# Side-chain replacements in a minibinder against a DUF5673 protein

The starting design is an 86-residue minibinder with three helices, and it sits against a largely helical surface of a DUF5673 domain-containing protein from Flavobacteriales.

Target sequence: MQIKFMKFSYANKRLYLNLVLGILWTIIGSSYFFEKENMKWNHYLFIVLGLLYLMMFAYEYLNKYFEITNEKIKLFSIPQKEIKISDIEEVKYYADEYTFKTENKSLKIVKSQVNKTQLSELENFFTNLQTELKKNAV

Starting design: SMLRFPIKVIALVAEDDPHQAYRGARALLIVLKILLADVQREIKNGEGDLIANKREEKEYKEMIEEVEELIKEIEKMIAAEEAAHN

Predicted complex (target, then binder):
Amino acid sequence: MQIKFMKFSYANKRLYLNLVLGILWTIIGSSYFFEKENMKWNHYLFIVLGLLYLMMFAYEYLNKYFEITNEKIKLFSIPQKEIKISDIEEVKYYADEYTFKTENKSLKIVKSQVNKTQLSELENFFTNLQTELKKNAV
Amino acid sequence: SMLRFPIKVIALVAEDDPHQAYRGARALLIVLKILLADVQREIKNGEGDLIANKREEKEYKEMIEEVEELIKEIEKMIAAEEAAHN
Repeated sequence: MQIKFMKFSYANKRLYLNLVLGILWTIIGSSYFFEKENMKWNHYLFIVLGLLYLMMFAYEYLNKYFEITNEKIKLFSIPQKEIKISDIEEVKYYADEYTFKTENKSLKIVKSQVNKTQLSELENFFTNLQTELKKNAV
Repeated sequence: SMLRFPIKVIALVAEDDPHQAYRGARALLIVLKILLADVQREIKNGEGDLIANKREEKEYKEMIEEVEELIKEIEKMIAAEEAAHN
């Protein structure tokens, strides 16, 4: 009915945990550098861990969690996944997870990982799609 | 798995530098305890999905136990280093 492009962000608590941990690991790893002049390979492990968390934060901040268009649902995981809405045969919600199933694939969205300001839009989309699928199953 | 991978990194660091591993383990323990307290507050208040929150609570408790055991092992390593001053 309405043509919509909806892009959903991660919940702030989930998103910024990676930033805090990335900063924390980098600080801990960097403190070792001041204590010793000769650094061995394994002494960089906390710095590498910090950088991985910071890169995850940057990816999730810039790309967001998922998007819904008139034609598809696209999840910005690594690797990215998508399904066509027309191919969806079943939707269900259980234990904090929305599941969208096609004949040969499924896509899961964790409700608590979605930014709280966008939950109403997600609920409306899910409910409308569920209703359409029940109508077609008659 | 986002918080379980650092536990493994701390264990690897401890093989060569138990003092740095100790700092990392203590920091992770604080973060885990904050996360546990938050999910327990949600369960008490009936907020969110109870099944999912109970699952998270169990995971945080398991990780806390793992980190606490790792801290004990690291403390033994530090004590052994100090004793090697013979």

Every statement about binding here is a prediction drawn from a modeled interface, with structures and outcomes alike computed rather than measured.

The binder's first helix lays F5, P6, V9, I10 and V13 across a hydrophobic patch formed by target W25, L45, F46, L49 and Y53. Its second helix runs from Q20, beside target Y32 and F46, to D38, which forms a salt bridge with target K13. Farther along, binder D49, I51 and A52 meet the target stretch from Y93 to D96. Each variant is made from and compared with the current lead, the best design so far, which at first is the starting design.

## 1. Variant D17F

What would you expect D17F to do to the strength of binding, if anything?

Prediction: Probably weaken it. Binder D17 lies in the loop between the first two helices and rests against target Y32. Phenylalanine might seem a natural partner for tyrosine, but the variant has no reliable modeled placement. The loop may prefer a small polar residue, though there are no new contacts to confirm this.

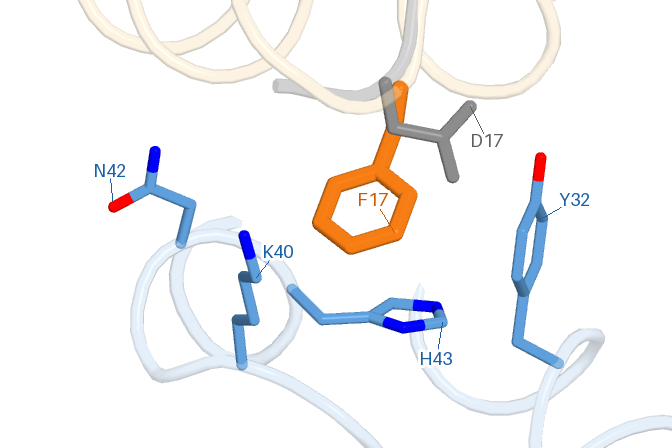
D17F with target Y32, K40, N42 and H43, showing the old side chain in gray, the new one in orange and target residues in blue. Each close-up shows one of several predicted models, with close polar atoms joined by dashes; the description keeps to bonds found in a majority of the models.

## 2. Variant D49V

Does D49V hurt binding?

Prediction: No, computed binding is essentially unchanged. From the loop before the third helix, binder D49 hydrogen-bonds to target Y93 and the backbone of target D96. Valine cannot make those bonds and leans on target D96 and K111. Elsewhere, binder I51 loses target Y94, while binder L35 reaches target L17 and binder E56 forms a salt bridge with target K13. The gains may offset the losses, and D49 stays.

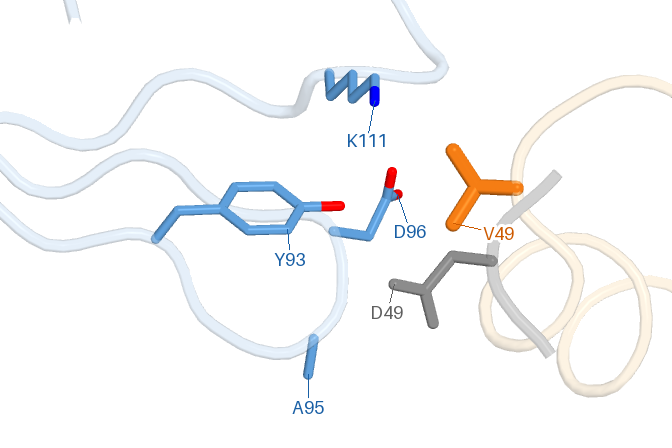
D49V with target Y93, A95, D96 and K111.

## 3. Variant V13L

What happens to binding in the V13L variant?

Prediction: It likely goes down. Binder V13, on the first helix, nestles against target L45 and F46. Leucine is also hydrophobic but reaches farther, and with it the binder's position becomes uncertain. A plausible reading is that this spot has little room for a bulkier side chain.

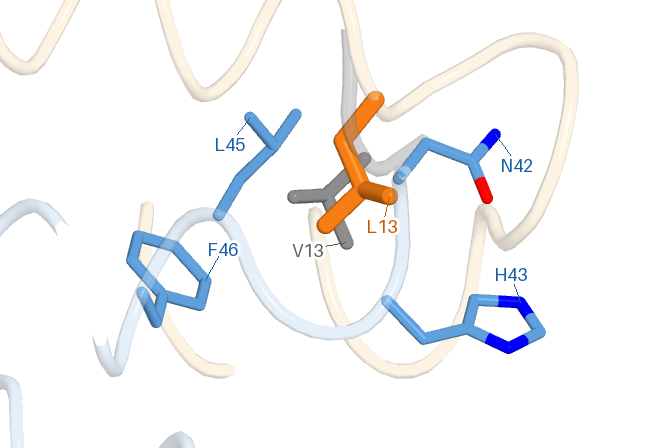
V13L beside target N42, H43, L45 and F46.

## 4. Variant G24R

How, if at all, would you expect G24R to change binding?

Prediction: Probably weaken it greatly. Binder G24, on the second helix, only grazes target W25, I28 and F46, and the arginine variant yields no dependable complex. Having no side chain, glycine probably lets the helix lie close to the target, whereas arginine would force bulk and charge into a hydrophobic gap.

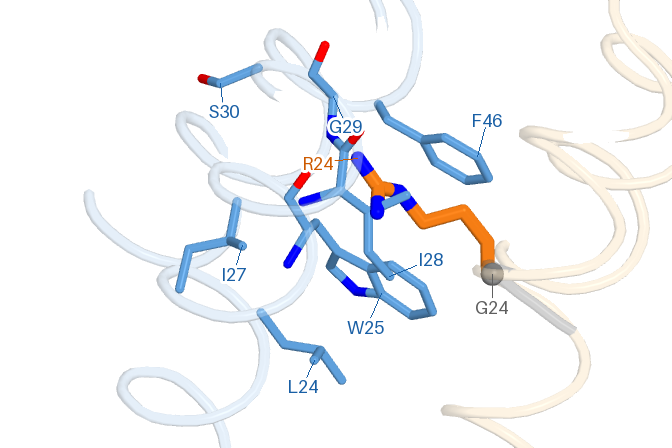
G24R laid onto the earlier design's pose, with target L24, W25, I27, I28, G29, S30 and F46.

## 5. Variant E47G

Is E47G harmful to binding?

Prediction: No, modeled binding is about the same. Binder position 47 lies in the loop after the second helix, and neither glutamate nor glycine keeps in touch with the target there. Removing the charge seems to matter little to the interface, and the current lead keeps E47.

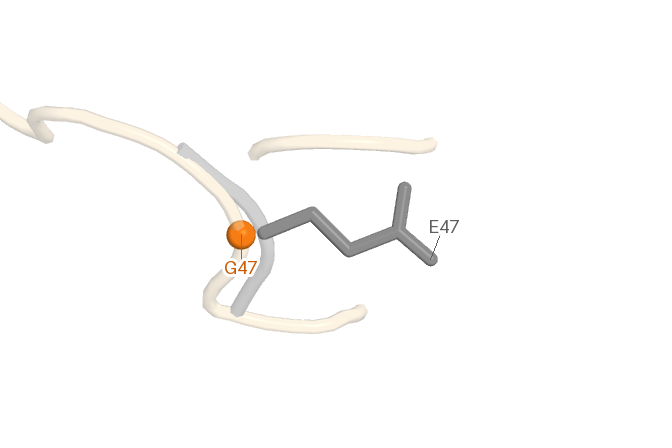
E47G, with no target residue near enough to be drawn.

## 6. Variant M2L

What becomes of binding with M2L?

Prediction: It likely stays put. Binder M2, near the start of the chain, lies against target Y53 and hydrogen-bonds to it through the binder backbone. Leucine preserves both interactions, as suits a similar hydrophobic residue and a bond that needs no particular side chain. An added contact with target M56 brings no clear benefit, so M2 stays.

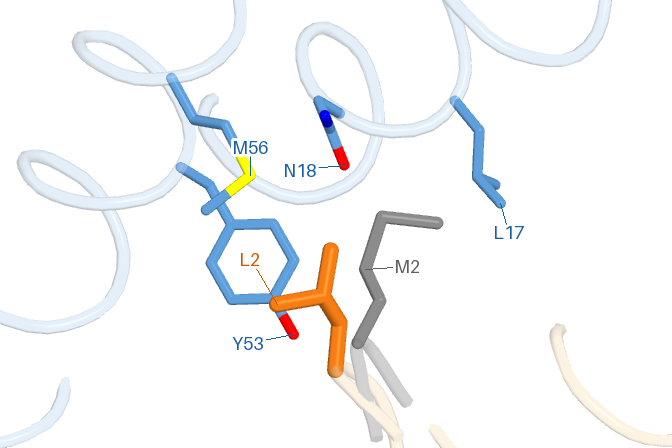
M2L with target L17, N18, Y53 and M56.

## 7. Variant P6L

What effect, if any, would you expect from P6L?

Prediction: Probably much weaker binding. Binder P6, early in the first helix, fits among target W25, L49 and Y53. With leucine, the binder finds no convincing seat. Proline's compact ring may match this site, or its rigid backbone may shape the start of the helix, and this replacement cannot separate the two ideas.

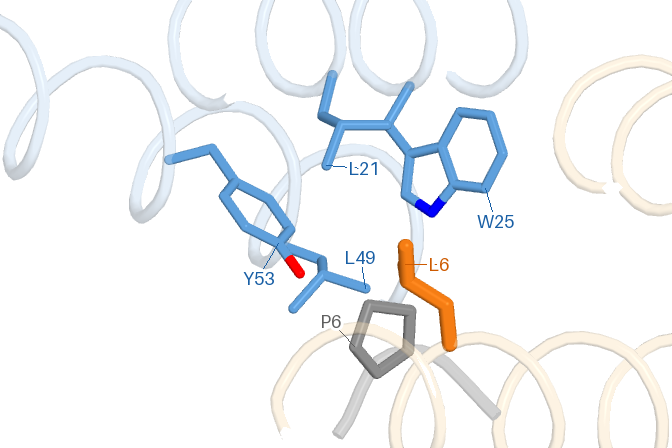
P6L among target L21, W25, L49 and Y53.

## 8. Variant V13N

Does V13N impair binding?

Prediction: No, expected binding is essentially unchanged. Binder V13 touches target L45 and F46, and asparagine retains only F46. Since this small polar residue is tolerated and leucine is not, size appears to matter more here than hydrophobicity. The current lead keeps valine.

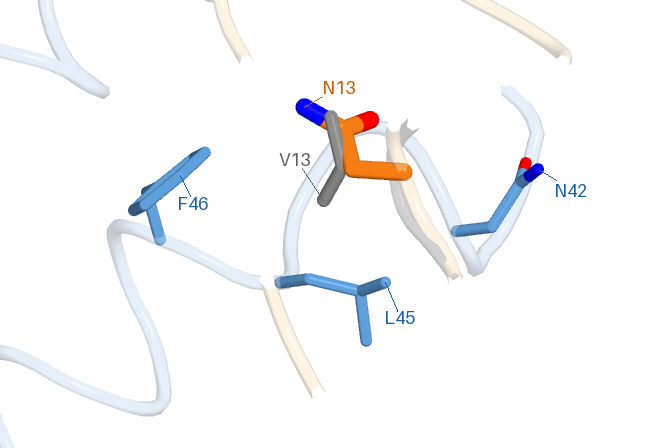
V13N beside target N42, L45 and F46.

## 9. Variant E42L

What happens to binding in the E42L variant?

Prediction: It likely holds steady. Binder E42, on the second helix, only brushes target K13, and leucine makes no lasting target contact. The opposite charges were probably too loosely paired to contribute much. The replacement is not carried forward.

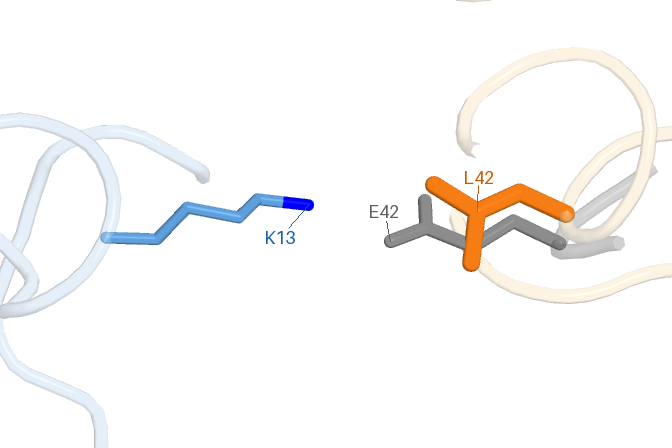
E42L with target K13.

## 10. Variant A52K

What would you expect A52K to do to binding, if anything?

Prediction: Probably nothing. Binder A52, on the third helix, touches target D96, and lysine does the same. Although it brings a positive charge near aspartate, no salt bridge appears, which may explain the lack of a gain. Alanine stays.

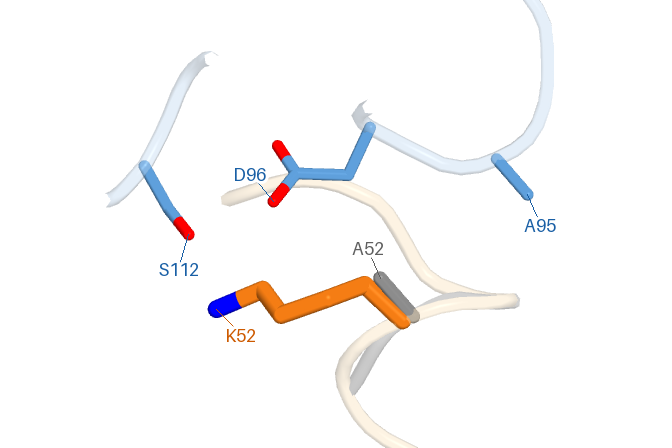
A52K with target A95, D96 and S112.

## 11. Variant A21I

Does A21I hurt binding?

Prediction: Yes, modeled binding suffers badly. Binder A21, on the second helix, makes only glancing contact with target F46. A larger hydrophobic residue might be expected to close the distance, yet the isoleucine variant cannot be placed reliably. Its branched side chain may crowd either the interface or the binder's own helices.

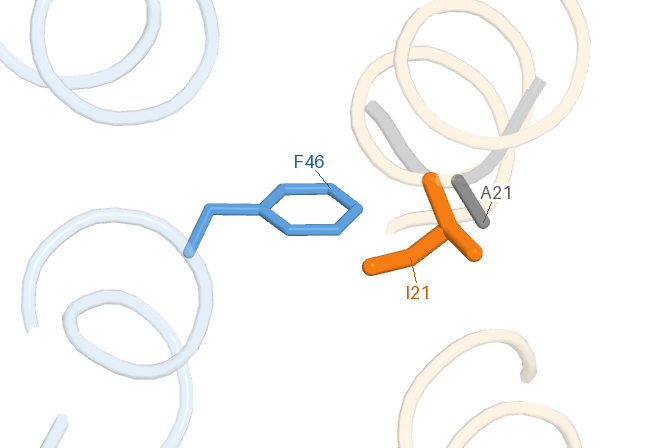
A21I laid onto the earlier design's pose, with target F46.

## 12. Variant A21E

How does binding respond to A21E?

Prediction: It likely falls sharply. Glutamate puts a longer, charged side chain where binder A21 skims target F46, and again no trustworthy arrangement emerges. Burying a charge could be costly, but size is the simpler inference, since both a hydrophobic and a charged replacement fare poorly.

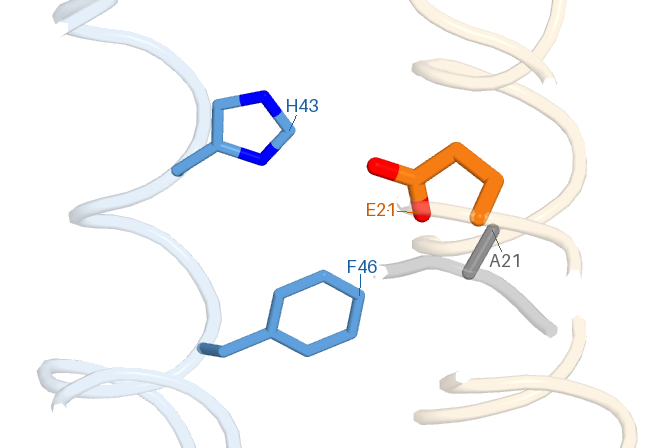
A21E beside target H43 and F46.

## 13. Variant Q20M

How, if at all, would you expect Q20M to change binding?

Prediction: Probably strengthen it greatly. Binder Q20, on the second helix, lies against target Y32 and F46 and hydrogen-bonds to the backbone of target I28. Methionine gives up that bond and keeps the aromatic contacts. Its flexible, nonpolar side chain probably suits these rings better than an amide, whose hydrogen bond may not repay the cost of leaving water. This variant becomes the current lead.

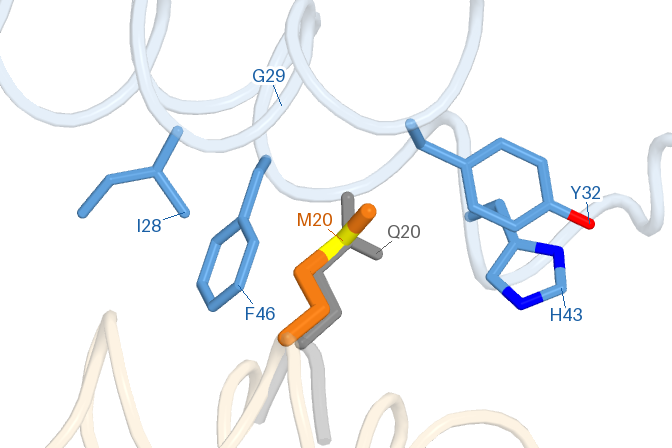
Q20M with target I28, G29, Y32, H43 and F46.

## 14. Variant I10K

Is I10K harmful to binding?

Prediction: Yes, computed binding is far weaker. Binder I10, on the first helix, presses against target F46, and with lysine the binder has no well-defined position on the target. The likely cause is a charge placed in the hydrophobic cluster around that ring, with nothing to compensate for it.

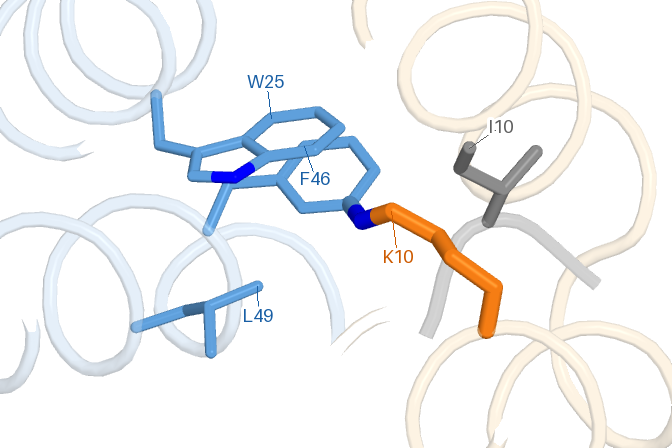
I10K with target W25, F46 and L49.

## 15. Variant D16W

What happens to binding in the D16W variant?

Prediction: It likely drops a long way. In the current lead, binder D16 ends the first helix, touches target N42 and forms a salt bridge with target K40. Tryptophan trades these for contact with target W41. Binder D17 gains a hydrogen bond to target Y32 but loses target H43, while binder V9 and I51 lose target L45 and Y94, respectively. Such scattered changes suggest that the large ring shifts the whole binder.

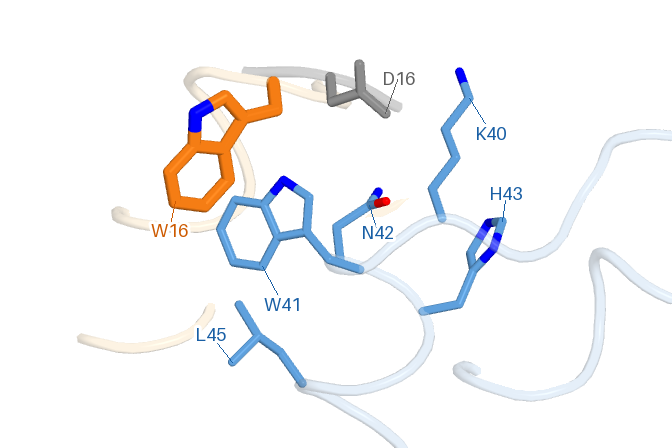
D16W with target K40, W41, N42, H43 and L45.

## 16. Variant D16G

What effect, if any, would you expect from D16G?

Prediction: Probably stronger binding. Glycine also gives up the salt bridge from binder D16 to target K40, keeping only faint contact with target K40 and N42. Loss of that bridge is therefore unlikely to explain the tryptophan result by itself. The contacts do not account for this gain, though glycine may ease the turn out of the helix. D16G joins Q20M in the current lead.

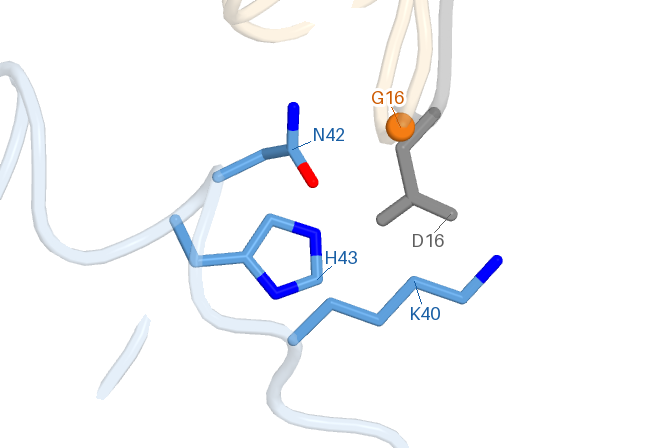
D16G beside target K40, N42 and H43.

## 17. Variant M20Q

Does M20Q hurt binding?

Prediction: Yes, it is expected to weaken binding. In the current lead, binder M20 contacts target Y32, H43 and F46. Glutamine regains the hydrogen bond to the backbone of target I28 but, of those rings, retains only F46. This supports the inference that nonpolar contact is worth more here than the bond, and methionine stays.

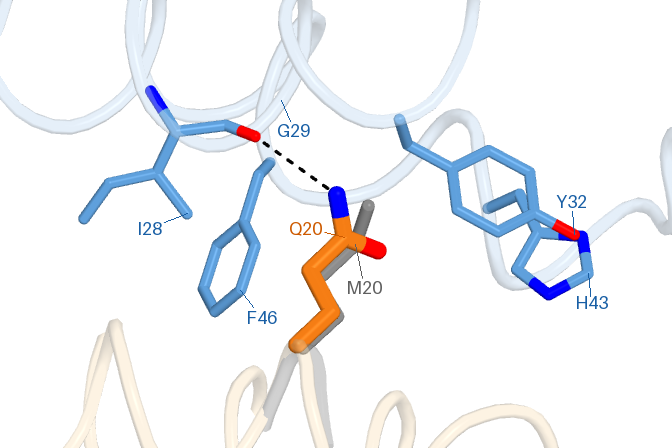
M20Q with target I28, G29, Y32, H43 and F46.

## What this target wants from a binder

The best design of the series carries D16G+Q20M. Its predicted binding is far better than that of the starting design, and its interface is modeled with confidence.

Final design: SMLRFPIKVIALVAEGDPHMAYRGARALLIVLKILLADVQREIKNGEGDLIANKREEKEYKEMIEEVEELIKEIEKMIAAEEAAHN

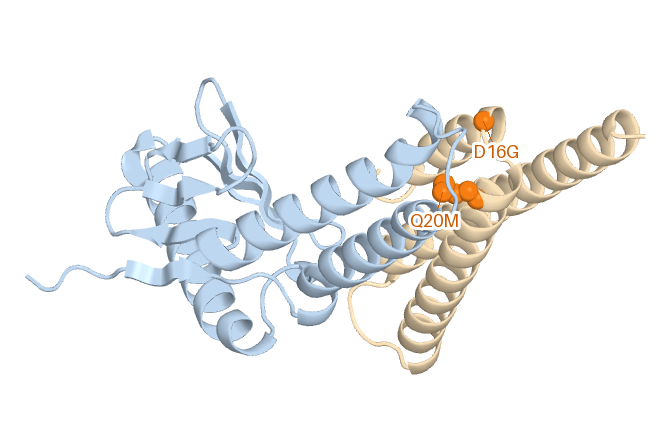
The whole final complex, with the target in pale blue, the binder in pale orange and the replacements D16G+Q20M as orange spheres.

The predictions favor a close-fitting hydrophobic face around target F46 and its neighbors. On the binder, that means proline at 6, isoleucine rather than lysine at 10, and methionine rather than glutamine at 20. Binder F5, V9, A27, L28 and V31 extend this face, and D38 pairs with target K13, although no variant tests those positions.

They also favor small residues at several binder positions: glycine at 24, alanine at 21, valine or asparagine at 13, and glycine at 16. Aspartate is preferred to phenylalanine at 17, where in the final design it hydrogen-bonds to target Y32 and H43. Binder positions 2, 42, 47, 49 and 52 accept the replacements tried without a clear gain or loss.

The changes to avoid are added bulk at binder positions 6, 13, 16, 17, 21 and 24, and charge beside target F46. A residue that makes little contact does not necessarily have room to grow, and a hydrogen bond or salt bridge is not always worth keeping.